Fitting a minibinder to the Sm-like protein LSM36B

The site on the plant Sm-like protein LSM36B poses a mixed chemical problem: oily and aromatic side chains lie among charged residues and exposed backbone. A binder has to cover the nonpolar surface while making up for the water it strips from polar groups. Every structure and binding effect described here is predicted by computation, not measured.

Target sequence: MSTAADKPSTTKTPADFLKSIRGRPVVVKLNSGVDYRGILACLDGYMNIAMEQTEEYVNGQLKNKYGDAFIRGNNVLYISTSKGTLAEGA

Starting minibinder, 87 residues: SRMVKLKEFLELLLKELKKAQKKDPGDPYINELIKLLEEVIDKVKKGEIKNEQEFPEDYVKEDMSPENLFLMAYYVAMRALKKAAQQ

Here is the predicted structure of the unmutated complex.
């Protein structure tokens, strides 16, 4: 059994957390309300986002497929690892 | 849904992070996120970060997965902090 004393050392820093989600499906919500769903490839130091297999959703409906996409951080409201169209969204 | 500005959105996220902290008080990742959000909220109070960006209030849910909570909190806080530093 892992000891409680070892749990903090296995908890990732914010940078480690971001590295651990690279290659995973994410939803990027833009300021416009548009969702981009795809695979997180990279997040840079200016909070810009590189994505793969990127699909654009508006009001839960697929509108476009872009393949590789680069999203300027200025346009991003947030990122999540769940669907951007969860019942909790606007 | 109801829209809230950056400061209130960060406060909603902070509330959920503090709940997560109570469940795992020794988790340094949660502690670092709380510290980051408090820093950004303080900068907004001081006028160093503009409190203009709006978010739907219901994007922050009590049953958010820890991964979603952490990612959302980190990105929103860091982007606000980085944007202010680029003035």
């Amino acid at each position: 059994m892992s000891t409680a004393a070892d749990k903090p050392s296995t908890t990732k820093t914010p940078a480690d957390f971001l590295k651990s989600i690279r290659g995973r499906p994410v939803v990027v919500k833009l300021n416009s309300g548009v969702d981009y769903r795809g695979i997180l490839a990279c997040l840079d130091g200016y909070m810009n986002i590189a994505m793969e297999q990127t699909e654009e959703y508006v009001n839960g409906q697929l509108k476009n497929k872009y393949g590789d996409a680069f999203i300027r951080g200025n346009n991003v409201l947030y990122i999540s690892t769940s669907k951007g169209t969860l019942a909790e969204g606007a | 849904s109801r829209m809230v500005k950056l400061k209130e959105f960060l406060e909603l996220l902070l509330k959920e992070l503090k709940k997560a902290q109570k469940k795992d008080p020794g988790d340094p990742y949660i502690n670092e996120l709380i510290k980051l959000l408090e820093e950004v909220i303080d900068k907004v109070k001081k006028g160093e970060i503009k409190n203009e960006q709006e978010f739907p209030e219901d994007y922050v849910k009590e049953d958010m997965s820890p991964e979603n909570l952490f990612l959302m909190a980190y990105y929103v806080a860091m982007r606000a902090l980085k944007k202010a530093a680029q003035q």

The binder's third helix supplies most of the starting interface. Each candidate is made from the running best, initially this design, and compared with it.

Candidate 1. Would S1A, E54H and L71F together make a stronger or a weaker binder?

Result: Far weaker, by prediction, so the starting design stays. Binder Leu71, in the third helix, originally rests against target Phe17, Ile79 and Ser80, whereas Glu54 only grazes target Leu77 and Ser1 has no lasting contact. The variant cannot be placed reliably on the target. Crowding by the larger ring at 71 is plausible, but no substitution is tested alone.

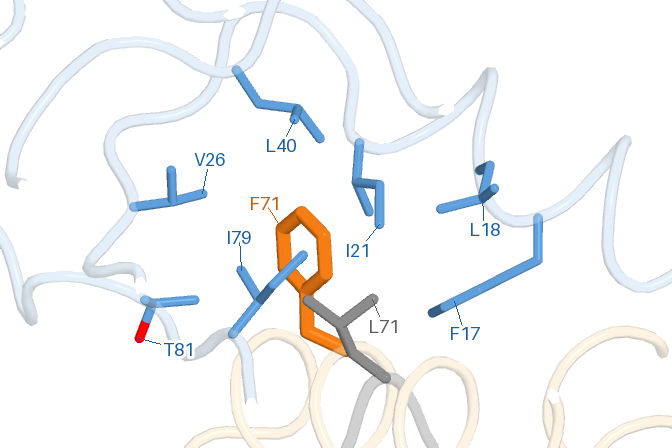
L71F near target Phe17, Ile21 and Ile79, with the old side chain gray, the new one orange and target residues blue. The close-ups each come from a single predicted structure, whose polar contacts are dashed; a bond that most other predictions lack is treated as absent in the text.

Candidate 2. Which direction does binding move with Y29E?

Result: Nowhere; predicted binding stays about flat, and Tyr29 remains. This tyrosine in the binder's second helix lies against target Lys12, Thr13 and Phe17. Glutamate keeps only the Phe17 contact, which suggests that the ring's extra coverage adds little here.

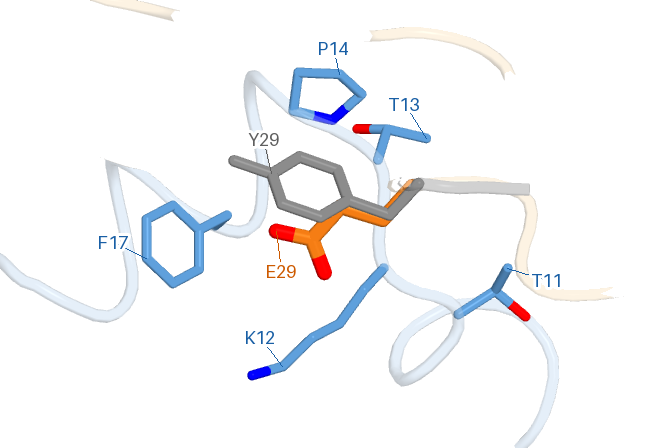
Y29E beside target Lys12, Thr13 and Phe17.

Candidate 3. For K61N, what is the direction of any change in binding?

Result: No clear change is predicted, and the substitution is dropped. Neither lysine nor asparagine at this binder loop position steadily touches the target. A new contact between binder Glu67 and target Ile21 brings no evident benefit.

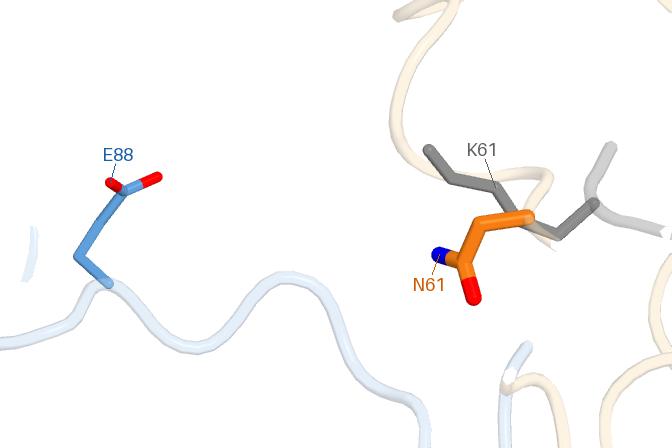
K61N shown with target Glu88.

Candidate 4. Would the K82V variant bind more strongly or more weakly?

Result: More strongly, the prediction says, and it becomes the running best. Near the end of the binder's third helix, Lys82 leans on target Met47, while valine meets target Tyr46 instead. A compact nonpolar group may suit that aromatic surface better than a flexible, charged one. Binder Arg79 also shifts toward target Gly73 and Asn74, giving up its Met47 contact and its hydrogen bond to the Val76 backbone.

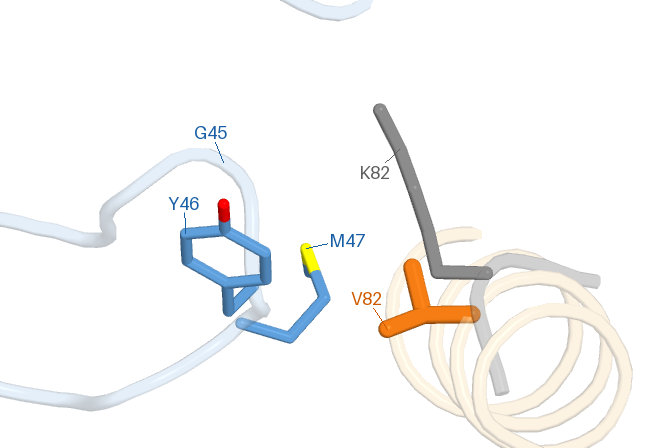
K82V beside target Gly45, Tyr46 and Met47.

Candidate 5. Which way does binding move with Y29Q, Q53M and F70N?

Result: Downward in the computation, so none is kept. Binder Gln29 retains target Phe17 but loses Lys12 and Thr13. In a binder loop, Met53 loses glutamine's hydrogen bond to target Asn31 and only brushes Leu77. In the third helix, Asn70 gives up phenylalanine's contact with target Phe17. Binder Arg79 gains a hydrogen bond to the target's Asn74 backbone, apparently too little to compensate. Since Y29E tolerates a similar loss, positions 53 and 70 are the likelier causes.

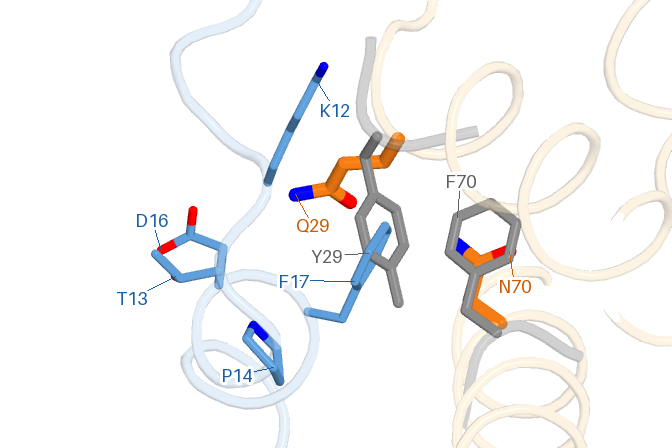
Y29Q and F70N near target Lys12, Thr13 and Phe17.

Candidate 6. For P28E, F55Y and F70M, what is the direction of any change?

Result: Upward; predicted binding improves, and all three join the running best. Binder position 28, in the second helix, trades target Thr11 for Lys12, whose positive charge may suit glutamate. On a binder strand, Tyr55 keeps the contact with target Leu77, and Met70 preserves a nonpolar contact with target Phe17. The gain cannot be assigned to any one substitution.

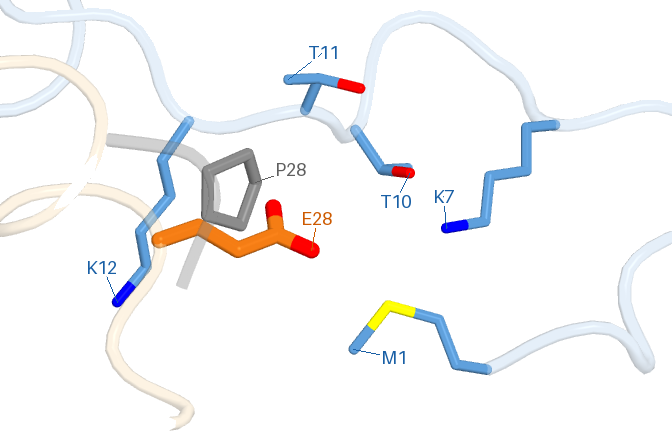
P28E near target Thr10, Thr11 and Lys12.

Candidate 7. Would Y59A give a stronger or a weaker binder?

Result: Far stronger, as modelled, and Ala59 is carried forward. Both tyrosine and alanine at this binder loop position touch target Tyr78, but with alanine, binder Pro56 reaches Tyr78 too. The bulky ring may obstruct a closer fit, so that shortening one side chain lets another settle against the target.

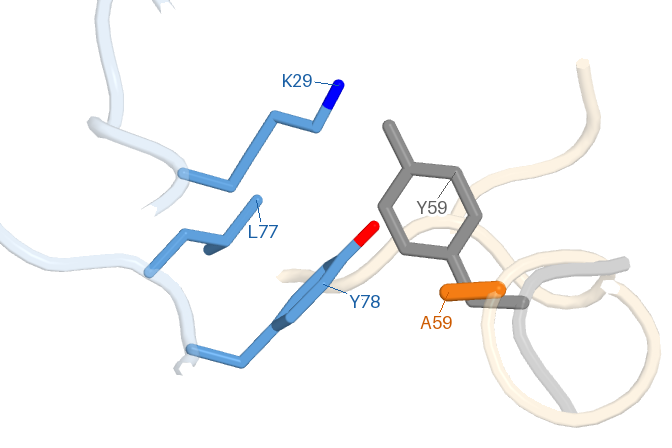
Y59A beside target Leu77 and Tyr78.

Candidate 8. Where does R79N take binding?

Result: Nowhere much; the prediction is level, and Arg79 stays. From the binder's third helix, arginine hydrogen-bonds to the backbone of target Tyr46 and Gly73. Asparagine bonds to the backbone of Gly73 and Val76 and lies against Met47. Hydrogen bonding to this backbone may therefore matter more than length or charge.

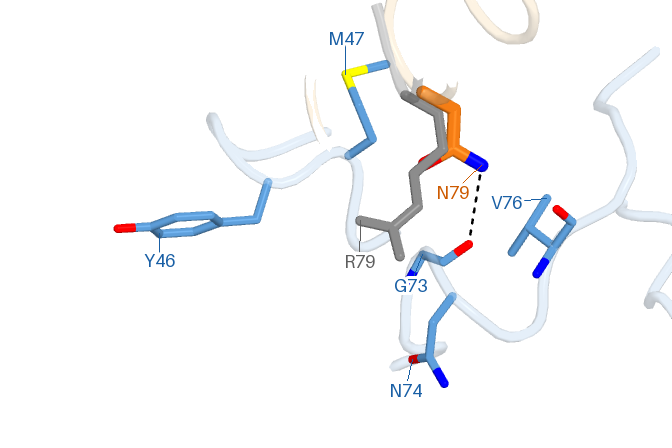
R79N among target Tyr46, Met47, Gly73 and Val76.

Candidate 9. With K23E, Q53T and A73T, in which direction does binding change, if at all?

Result: In neither, by prediction, and the running best stands. Binder positions 23 and 73, in the first and third helices, make no persistent target contact before or after. Thr53 loses the hydrogen bond to target Asn31 and most of the contact with Leu77. Those interactions appear dispensable, which tentatively points to F70N in candidate 5.

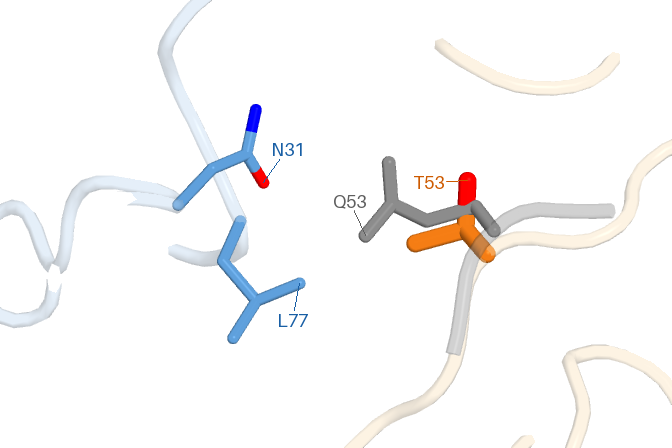
Q53T beside target Asn31 and Leu77.

Candidate 10. Would Y75W strengthen or weaken binding?

Result: It is predicted to weaken binding greatly, so Tyr75 remains. This tyrosine in the binder's third helix nestles among target Leu43, Met47, Ile49, Val76 and Ile79 and hydrogen-bonds to the Met47 backbone. Tryptophan keeps those neighbors and adds Gly73 and Tyr78, but loses the bond. Nearby, binder Tyr74 loses target Met47, binder Arg79 no longer presses against Gly73, and binder Val82 moves from Tyr46 to Met47. The larger ring probably both disturbs the helix's fit and leaves a backbone group without its partner.

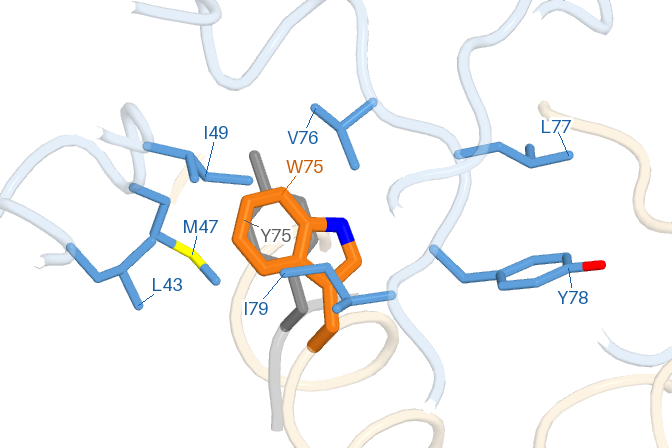
Y75W among target Leu43, Met47, Ile49, Val76 and Ile79.

Candidate 11. Which direction does binding move with L33H, Y55F and E67I?

Result: Upward, as computed, making this the running best. In the binder's second helix, His33 keeps leucine's contact with target Pro14 and adds Phe17. Binder position 55 returns to phenylalanine, still against target Leu77. In the third helix, Ile67 exchanges glutamate's salt bridge with target Arg24 for contact with Phe17, which binder Leu71 now leaves. Better coverage of that ring may explain the gain, though individual contributions are unresolved.

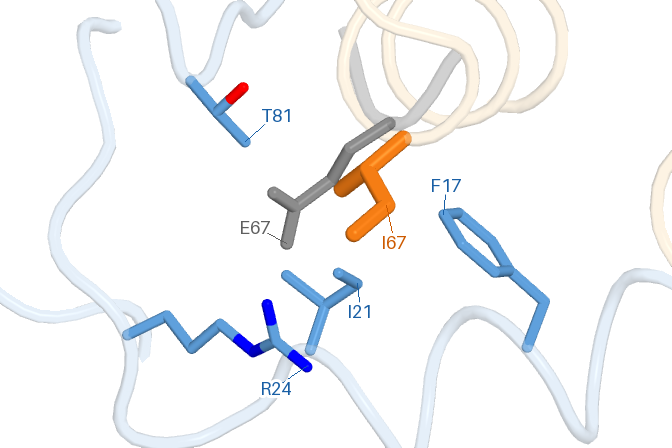
E67I near target Phe17, Ile21 and Arg24.

Candidate 12. For H33F, I67E and N68S, what is the direction of any change?

Result: No direction emerges from the prediction, and none is adopted. Binder Phe33 meets target Pro14 and Phe17 as histidine does, while Glu67 only skims the surface. In the third helix, Ser68 loses asparagine's contact with target Ser80, keeps the hydrogen bond to the Thr81 backbone and also bonds to that residue's side chain. Among other shifts, binder Met72 gains a backbone hydrogen bond with target Ile79. Gains and losses may cancel.

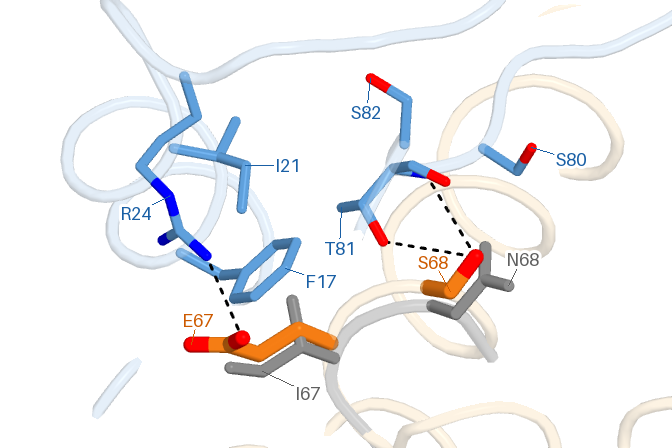
N68S and I67E near target Phe17, Arg24, Ser80 and Thr81.

Candidate 13. Would the E28D variant be a stronger or a weaker binder?

Result: Neither; it is modelled as roughly equivalent, and Glu28 stays. Both acidic side chains lie against target Lys12, so the shorter reach seems sufficient. Binder Leu71 regains target Phe17 without apparent benefit.

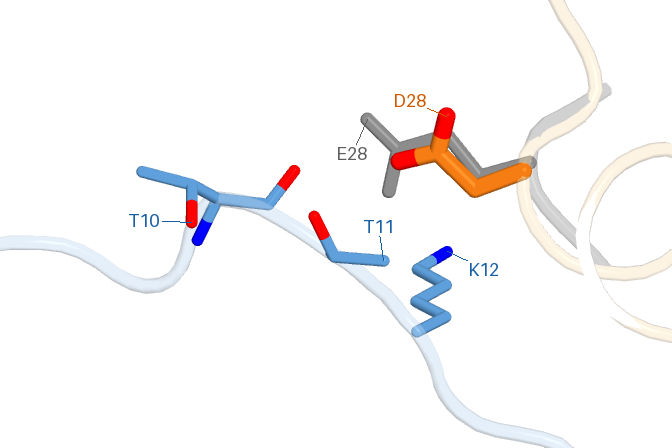
E28D beside target Thr10, Thr11 and Lys12.

Candidate 14. Which way do L36N, E54I and L71M move binding?

Result: Sharply downward in the prediction, and all are discarded. Beforehand, binder Leu36 in the second helix covers target Pro14, Glu54 on a strand grazes target Leu77, and Leu71 sits against target Ile79 and Ser80. The variant has no dependable bound arrangement, so its contacts cannot explain the drop. Added polarity at 36 or altered shape at 71 could be responsible. Candidate 1 also changes both 54 and 71, so a role for 54 cannot be excluded.

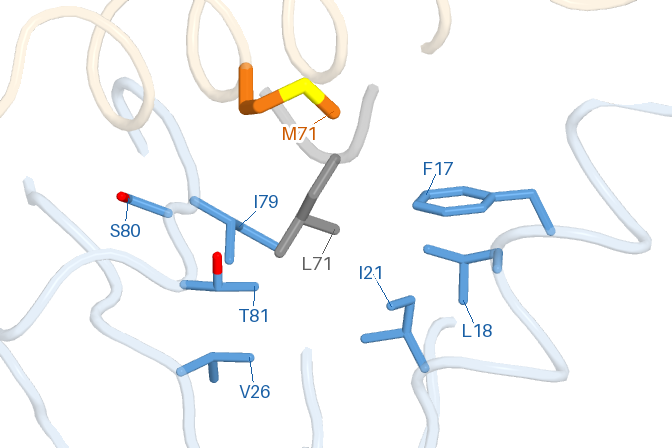
L71M, with the variant overlaid on the earlier design's pose, near target Phe17, Ile79 and Ser80.

Candidate 15. For E28M, which way does binding change, if at all?

Result: Predicted binding is essentially unchanged, and Glu28 is retained. Methionine keeps target Lys12 and extends to Thr10 and Thr11, while binder Tyr74 picks up target Leu43. An uncharged residue does about as well as either acid, which argues against a need for charge pairing here.

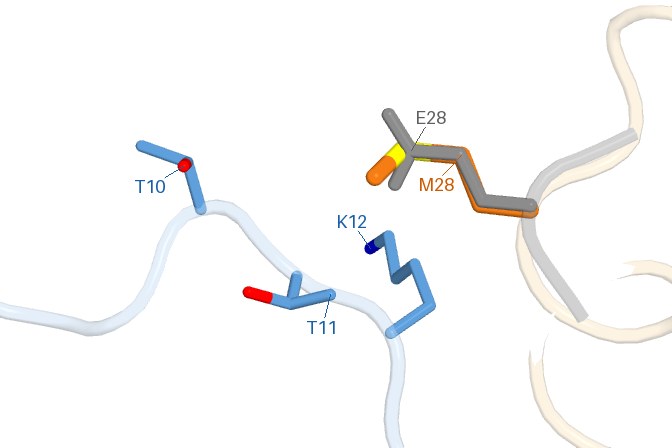
E28M beside target Thr10, Thr11 and Lys12.

Candidate 16. Would K61P, I67E and M78R make binding stronger or weaker?

Result: Neither; expected binding is about the same, and the running best holds. Binder position 61 still has no steady target contact, and Arg78 in the third helix rests on target Met47 as methionine does. Binder Glu67 restores the salt bridge to target Arg24 while touching Phe17 and Ile21. Position 67 thus seems to accept either chemistry, a caution against crediting isoleucine alone in candidate 11.

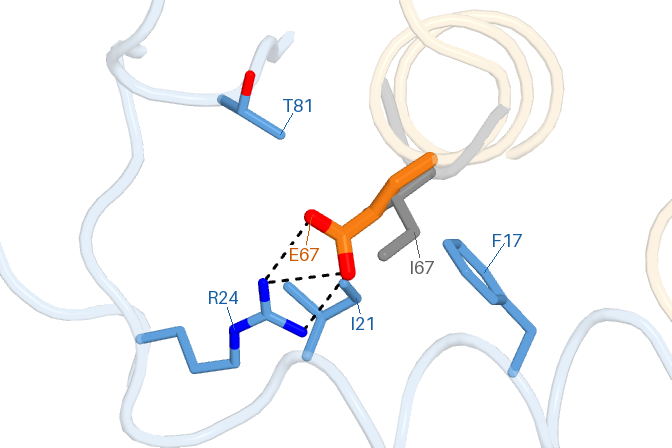
I67E near target Phe17, Ile21 and Arg24.

The best design overall is candidate 11, which differs from the start by P28E, L33H, Y59A, E67I, F70M and K82V. Its predicted binding is far better than the starting design's, and its interface is modelled with confidence.

Final sequence: SRMVKLKEFLELLLKELKKAQKKDPGDEYINEHIKLLEEVIDKVKKGEIKNEQEFPEDAVKEDMSPINLMLMAYYVAMRALVKAAQQ

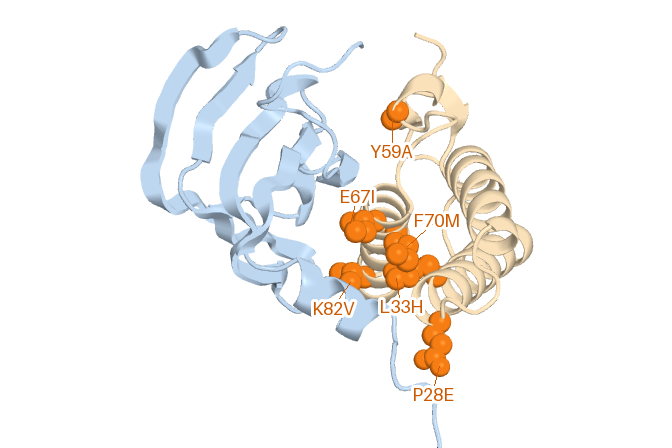
The whole final complex, with the target pale blue, the binder pale orange and side chains that differ from the start as orange spheres.

The predictions favor a binder whose third helix lays nonpolar side chains across the target and offers hydrogen bonds to its backbone. Binder Tyr75 does both, fitting among target Leu43, Met47, Ile49, Val76 and Ile79. Around it, the favored designs have leucine at 71, arginine or asparagine at 79 to bond to the target backbone, and compact valine at 82 against target Tyr46. Beside target Tyr78, small alanine at binder position 59 is much preferred to tyrosine.

Target Pro14 and Phe17 form another patch, covered in the best design by binder Tyr29, His33, Leu36, Ile67, Met70 and Tyr74. A ring at 33 and nonpolar residues at 36 and 70 appear suitable, although that evidence comes from combined substitutions. Binder positions 28, 61, 67 and 78 seem to tolerate varied chemistry. The predictions argue against tryptophan at 75 and a bulky ring at 59 and, less certainly, against asparagine at 36 or 70 and replacing Leu71 together with Glu54.